The target was the DUF3077 domain-containing protein from Pseudomonas resinovorans NBRC 106553.

Target sequence: MHHPPFIPAHHPATLRPLPYPAQPHGDVLFLNPHASAANLFDTAQQRMAALGDLLHCLENSSSHSLLPEETARVAAALGLLLAEARVLFEAAYERAREEAQANDCHRP

Starting minibinder sequence: MDEFEYLFKFFDLAEKLLKPVKPGNHEELREKLEEFKKEVENTSNPPFKRFMKSLIKFVLKVLSQ

Backbone model:
Amino acid sequence: MHHPPFIPAHHPATLRPLPYPAQPHGDVLFLNPHASAANLFDTAQQRMAALGDLLHCLENSSSHSLLPEETARVAAALGLLLAEARVLFEAAYERAREEAQANDCHRP
Amino acid sequence: MDEFEYLFKFFDLAEKLLKPVKPGNHEELREKLEEFKKEVENTSNPPFKRFMKSLIKFVLKVLSQ
């Protein structure tokens, strides 16, 4: 039997790269499979807060105009934050369901 | 509709709105903006509605150039 390919020892089944946004330079970012639903939710909320703060800054920067290239770059940055928040919320939702199912075995 | 269904619907709509934002693509952006505005009217969740309105303001700024 030949050796299996690299499988990180921390999670013996599999490690999954972030499903999106796309990683055009290869799989660099991975979701921690041991993160709690609460931690995933809080991290996702931090992304939403950053997104909201950027939008607020853009609304209040009336003395500055954006060049067309700058608007595309800003939209791309907003899109990245949005995509990461979505991935984290999806993971948090799935994790919360798993935690709720486990808790049903121990609830009155 | 529960909070999680609104959340995922919001992400889908916001991603579709932001995707066509690029130089010289105002016609497609206007079409997506009008679709997005209709969904804001159908959104009963106040925090998401406020956030959606902030996105509209950004896109309007893009279209004003």

All structures and binding outcomes here were computed, not measured.

The first round tried F11->R in the starting design, which served as the template, the best design so far. This variant was predicted to bind far worse. F11, on the binder's first helix, had rested against target M48, L82, A85, R86 and F89, whereas the arginine variant could not be placed with confidence. A positive charge probably suited neither this largely nonpolar patch nor the neighboring target R86.

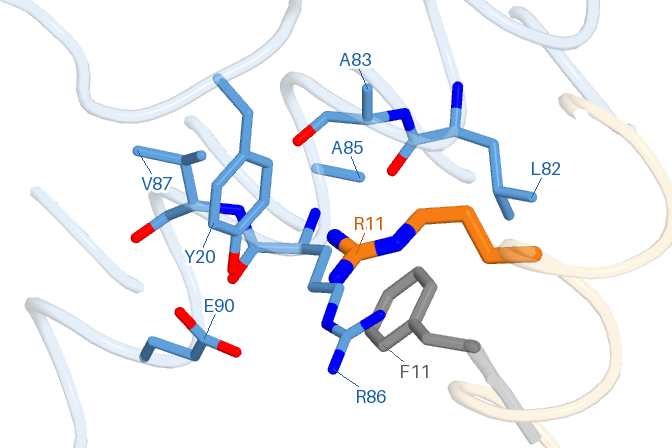
F11->R laid onto the template's pose near target L82, A85 and R86, with the old side chain gray, the new one orange and target residues blue. These views use one predicted model apiece and draw its polar contacts as dashes; the text goes by what most predictions agree on, which may be fewer bonds.

The L18->W variant engaged the target less strongly than the template did, according to the prediction. L18, farther along the first helix, had leaned on target L78. With tryptophan, no reliable binding arrangement emerged, perhaps because its broad, rigid ring did not fit where leucine had.

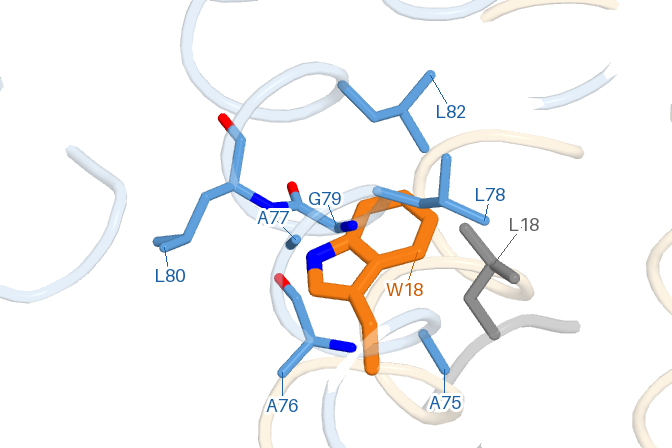
L18->W laid onto the template's pose near target A75, L78 and L82.

From what the model said, E15->K likely diminished binding. Binder E15 had touched target L82 and formed a salt bridge with target R86, and the lysine variant's position was uncertain. Reversing the charge presumably turned an attraction into a repulsion.

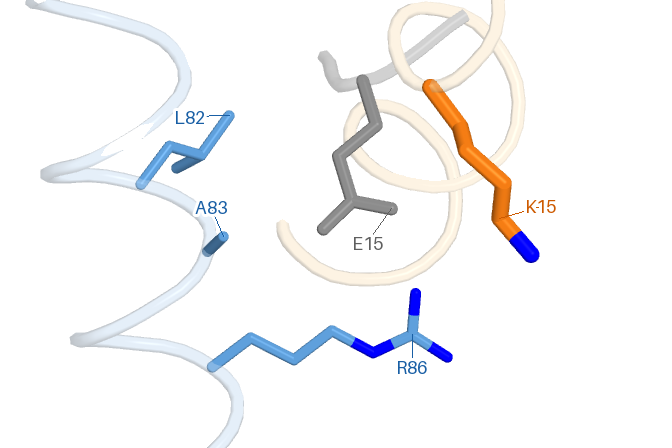
E15->K beside target L82, A83 and R86.

Next came K57->Y, on the binder's third helix, with predicted binding about as strong as the template's. Tyrosine lay against target E59 just as lysine had, suggesting that a positive charge was not essential there. The template kept its lysine.

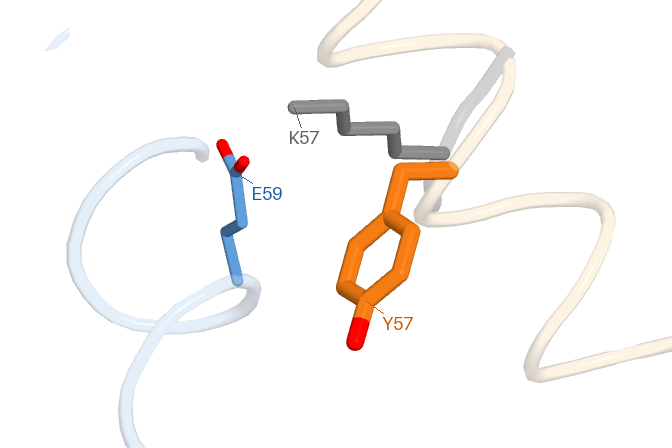
K57->Y beside target E59.

In terms of predicted binding, V62->T left the binder on par with the template and was not adopted. Binder V62 had touched target T71, but the more polar threonine found no lasting partner, and binder F58 lost target V74, A75 and L78. Meanwhile binder N45 gained a hydrogen bond to target Q45, binder P47 met target M48, and binder R50 formed a salt bridge with target D53. Gains and losses may have canceled.

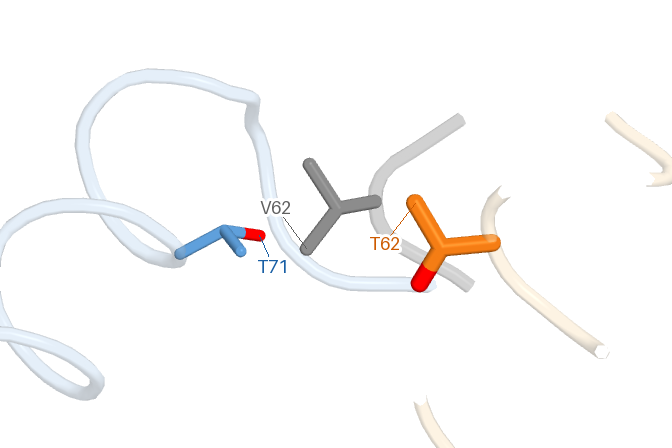
V62->T beside target T71.

As for the Q65->R variant, it was expected to bind worse. The binder's terminal glutamine had hydrogen-bonded to target T71, whereas arginine only grazed target L66, L67, P68 and T71. Binder V62 also lost its hold on T71, so the longer, charged side chain seemed to loosen this end of the interface.

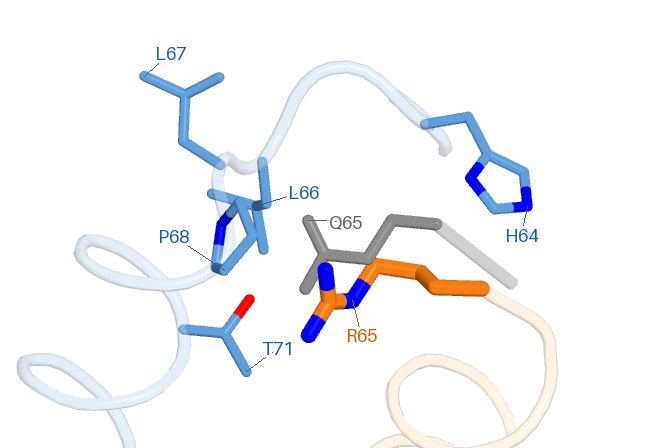
Q65->R near target L66, L67, P68 and T71.

With F8->R, the modelled binder engaged the target less strongly than the template did. F8, on the first helix, had lain against target F89 and E90, and its replacement left no trustworthy complex. Although arginine might have paired with E90, the site apparently preferred a nonpolar ring.

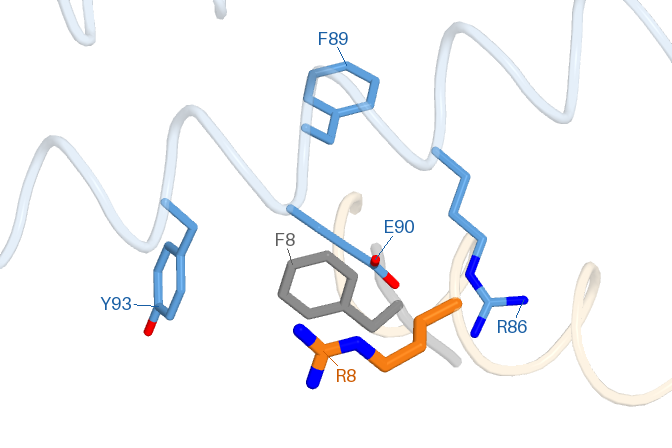
F8->R near target R86, F89, E90 and Y93.

The model indicated that F10->M likely enhanced binding. F10, on the first helix, had touched target L82, while methionine made no consistent contact with the target. Instead, binder F51 reached L82, and binder N45 and P47 met target Q45, the former through a hydrogen bond. Binder F58 lost target L58, V74 and A75. The benefit was probably indirect, with a slimmer, flexible side chain letting its neighbors settle differently. This variant became the template.

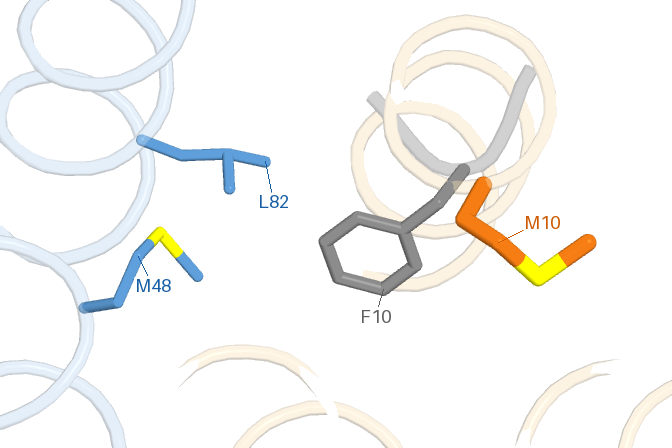
F10->M near target M48 and L82.

The following round evaluated F11->E, which was predicted to bind far more weakly than the new template. The phenylalanine's contacts with target M48, L82, A85, R86 and F89 gave way to a complex too uncertain to interpret. Both charges had now fared badly, pointing to the cost of trading a ring for a charge in a hydrophobic site.

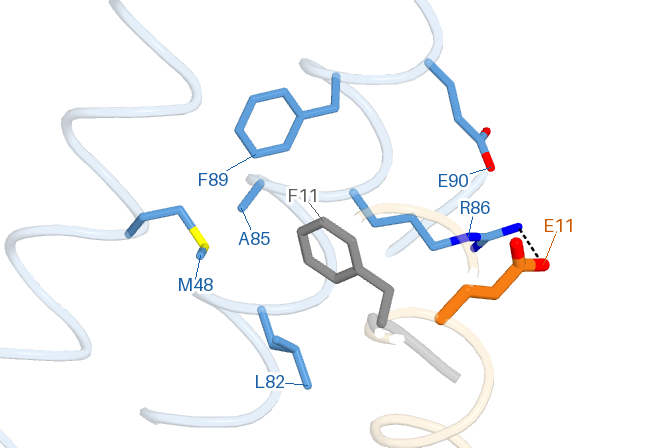
F11->E near target M48, L82, A85, R86 and F89.

For binding, L55->G presumably made the binder inferior to the template. The binder's L55, on its third helix, had nestled against the target's own L55, which glycine hardly reached. Removing the side chain probably sacrificed useful hydrophobic packing.

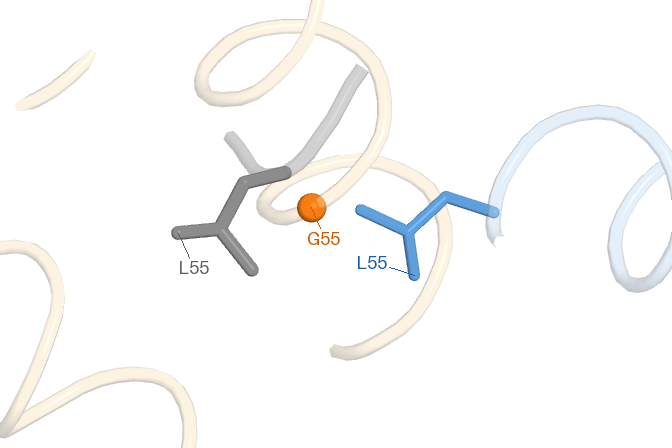
Binder L55->G opposite target L55.

The forecast for F11->Y was that it bound about the same, so phenylalanine stayed. Tyrosine preserved the contacts with target M48, L82, A85, R86 and F89. Elsewhere, binder F4 gained target F89 and binder P47 gained target A49, while binder K57 lost target E59. Position 11 seemed to accept a hydroxyl as long as the aromatic ring remained.

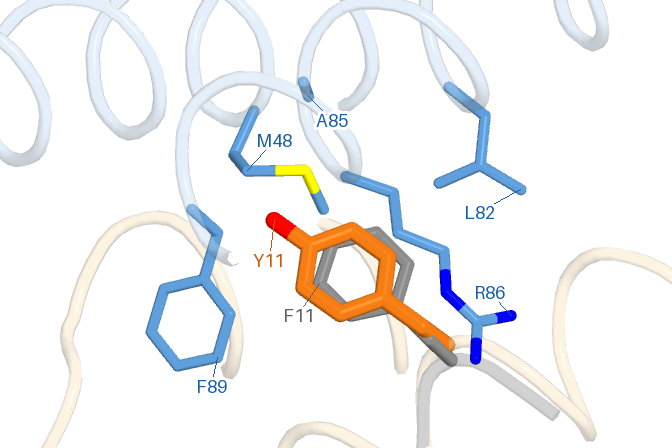
F11->Y among target M48, L82, A85, R86 and F89.

The A14->L variant was computed to engage the target far less strongly than the template did. Both side chains touched target L82 from the first helix. Binder F8, F58 and V62 even picked up target Y93, V74 and T71, respectively, although binder N45 lost its hydrogen bond to target Q45. These contacts did not explain so large a drop; leucine may have crowded a space suited to alanine.

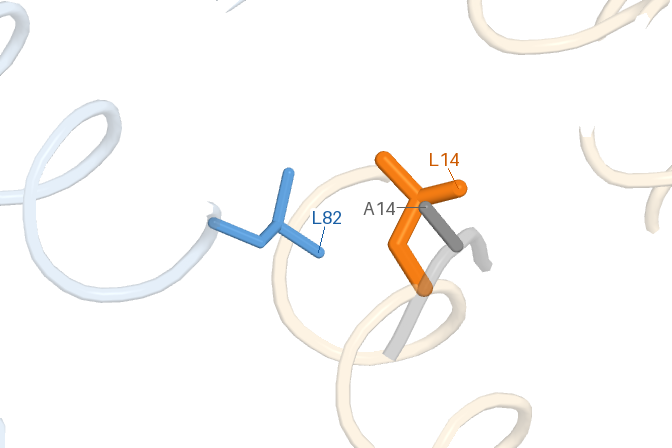
A14->L beside target L82.

According to the model, L55->A likely weakened binding. Like glycine, alanine scarcely reached target L55, which the binder's leucine had pressed against. Since alanine favors helices, the shared problem was more plausibly missing bulk than glycine's flexibility.

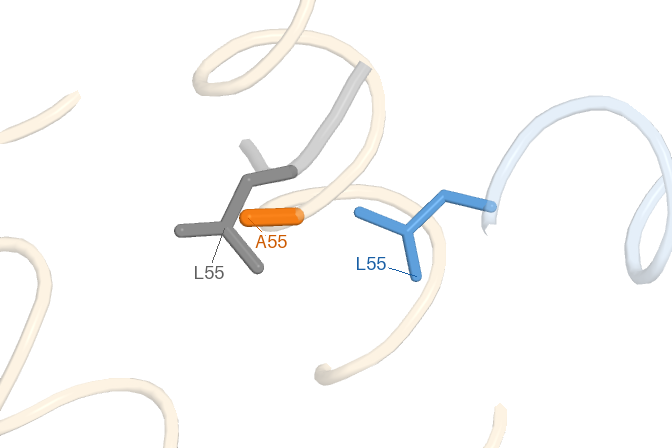
Binder L55->A opposite target L55.

Evaluation of F4->W gave a binder predicted to hold on more strongly than the template. Near the start of the first helix, F4 had touched only target Y93, whereas tryptophan spread across target F41, F89, A92 and Y93. Binder F8 also gained Y93 and binder Q65 met target S65, while binder K57 lost target E59. The larger ring probably covered more of this aromatic patch. The template now carried both M10 and W4.

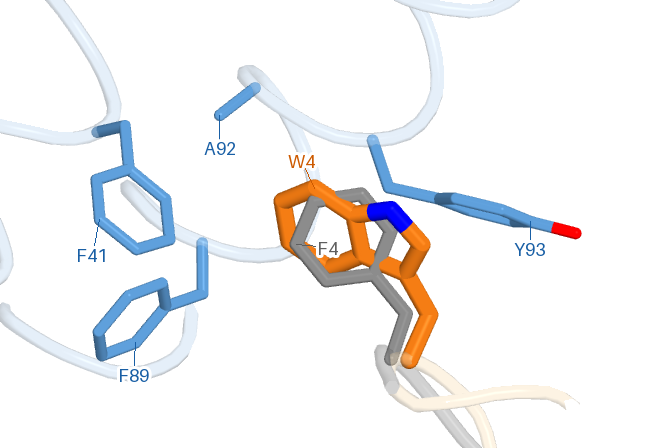
F4->W among target F41, F89, A92 and Y93.

In predicted binding, F8->Y made the binder far inferior to that template. Binder F8 had rested on target F89, E90 and Y93, but tyrosine only brushed target R86 and E90. Binder L7 also lost F89, though binder K57 regained target E59. Together with the arginine result, this suggested that position 8 had little tolerance for polar groups, even the hydroxyl accepted at position 11.

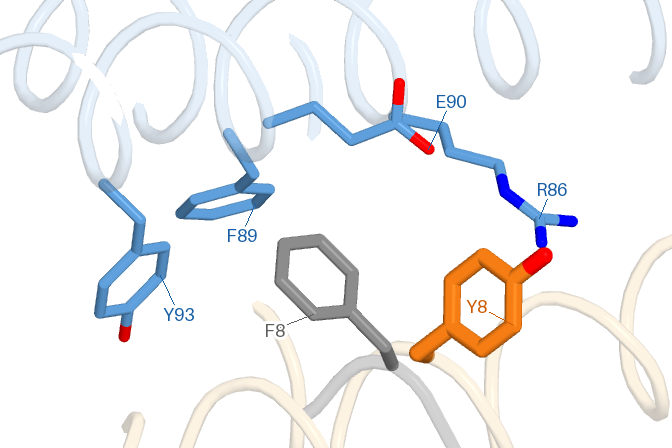
F8->Y near target R86, F89, E90 and Y93.

With S54->G, the expectation was better binding. Serine, on the binder's third helix, had contacted target L55, which glycine barely met, and binder F58 regained target V74. Removing a small polar side chain may have let the helix seat more comfortably, though the contacts offered only thin evidence. G54 joined the template.

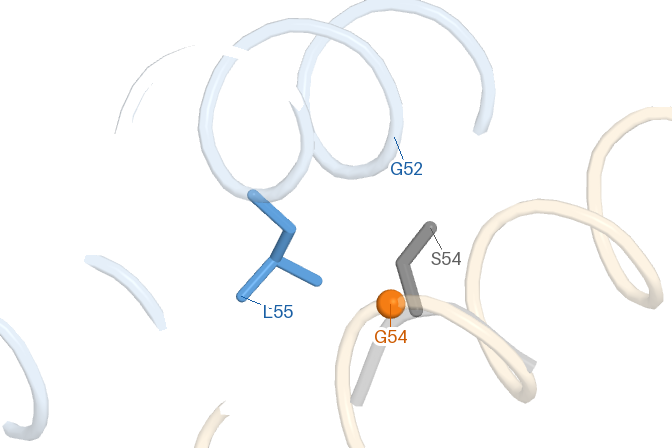
S54->G near target G52 and L55.

The K61->R variant was predicted to engage the target about as strongly as the template did. In this template, binder K61 only skimmed target L58 and E59, whereas arginine hydrogen-bonded to the backbone of L58. Such a bond may have gained little over bonding with water, and lysine was retained.

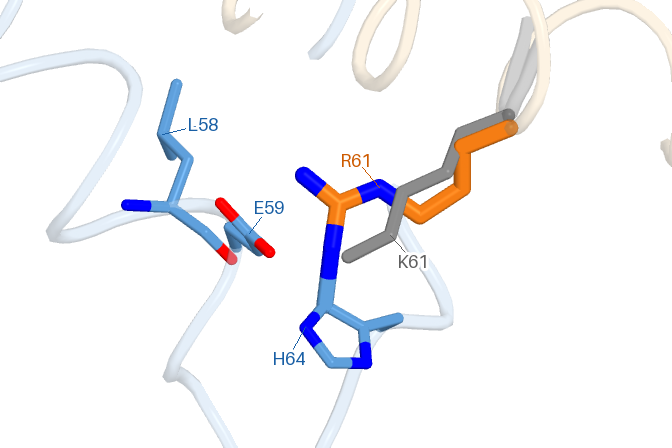
K61->R near target L58, E59 and H64.

From the model's account, L18->K likely reduced binding sharply. Binder L18 by then sat against target A75 and L78, and the lysine variant had no dependable placement. These nonpolar neighbors offered nothing to offset a charge. Taken with the tryptophan result, the site appeared to favor a hydrophobic side chain of moderate size.

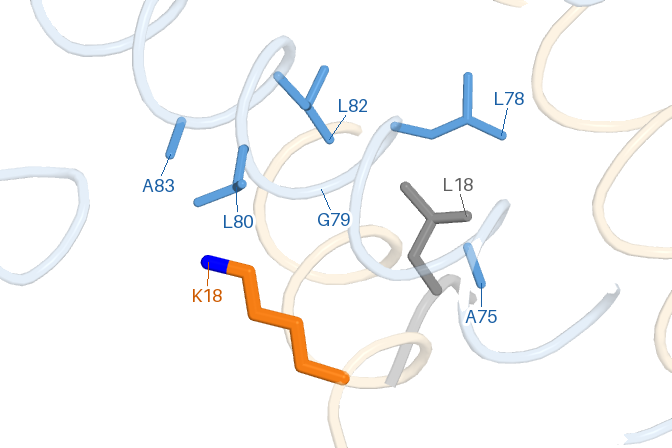
L18->K laid onto the template's pose near target A75, L78 and L82.

On evaluation, F58->V was expected to bind more weakly than the template. From the third helix, binder F58 had spanned target L55, L58, V74 and A75, but valine kept only L55. Binder L55 regained its contact with target L55, apparently too little to compensate. Valine was probably too short to bridge this surface.

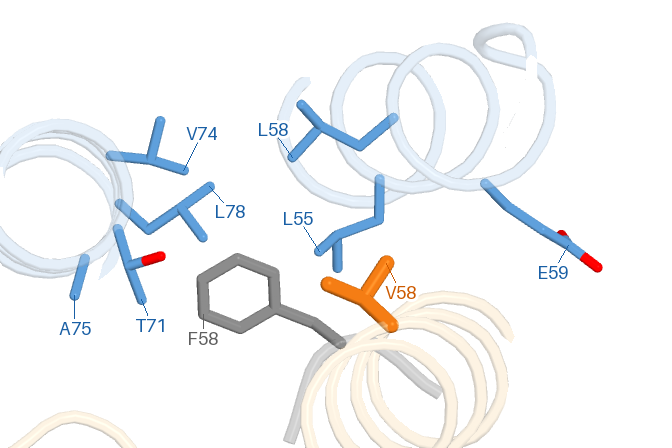
F58->V near target L55, L58, V74 and A75.

The best design overall therefore combined F4->W, F10->M and S54->G. It was predicted to bind far better than the starting design, with a confidently modelled interface.

Final binder sequence: MDEWEYLFKMFDLAEKLLKPVKPGNHEELREKLEEFKKEVENTSNPPFKRFMKGLIKFVLKVLSQ

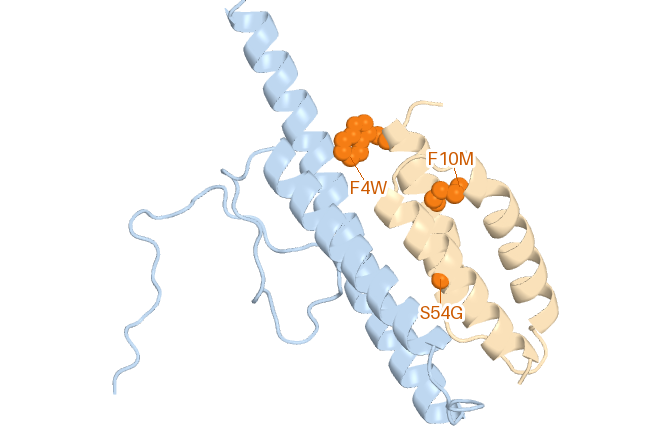
The whole final complex, with the target pale blue, the binder pale orange and the side chains that differ from the start as orange spheres.

Against this target, the predictions favored well-fitted hydrophobic side chains on the binder's first and third helices. On the first, they favored tryptophan at 4 over target F41, F89, A92 and Y93, phenylalanine at 8 beside target F89 and Y93, and phenylalanine or tyrosine at 11 against target M48, L82, A85, R86 and F89. Leucine suited 18, facing target A75 and L78, and glutamate suited 15, opposite target R86. On the third helix, they favored leucine at 55 and phenylalanine at 58, by the patch around target L55. Smaller side chains did better at some neighboring binder positions: methionine over phenylalanine at 10, alanine over leucine at 14, and glycine over serine at 54. The replacements tried at 57, 61 and 62 mattered little, while glutamine was preferred to arginine at 65.

The changes to avoid, by these predictions, were a charge at 11 or 18, a polar group at 8, a positive charge at 15, extra bulk at 14 or 18, and lost bulk at 55 or 58.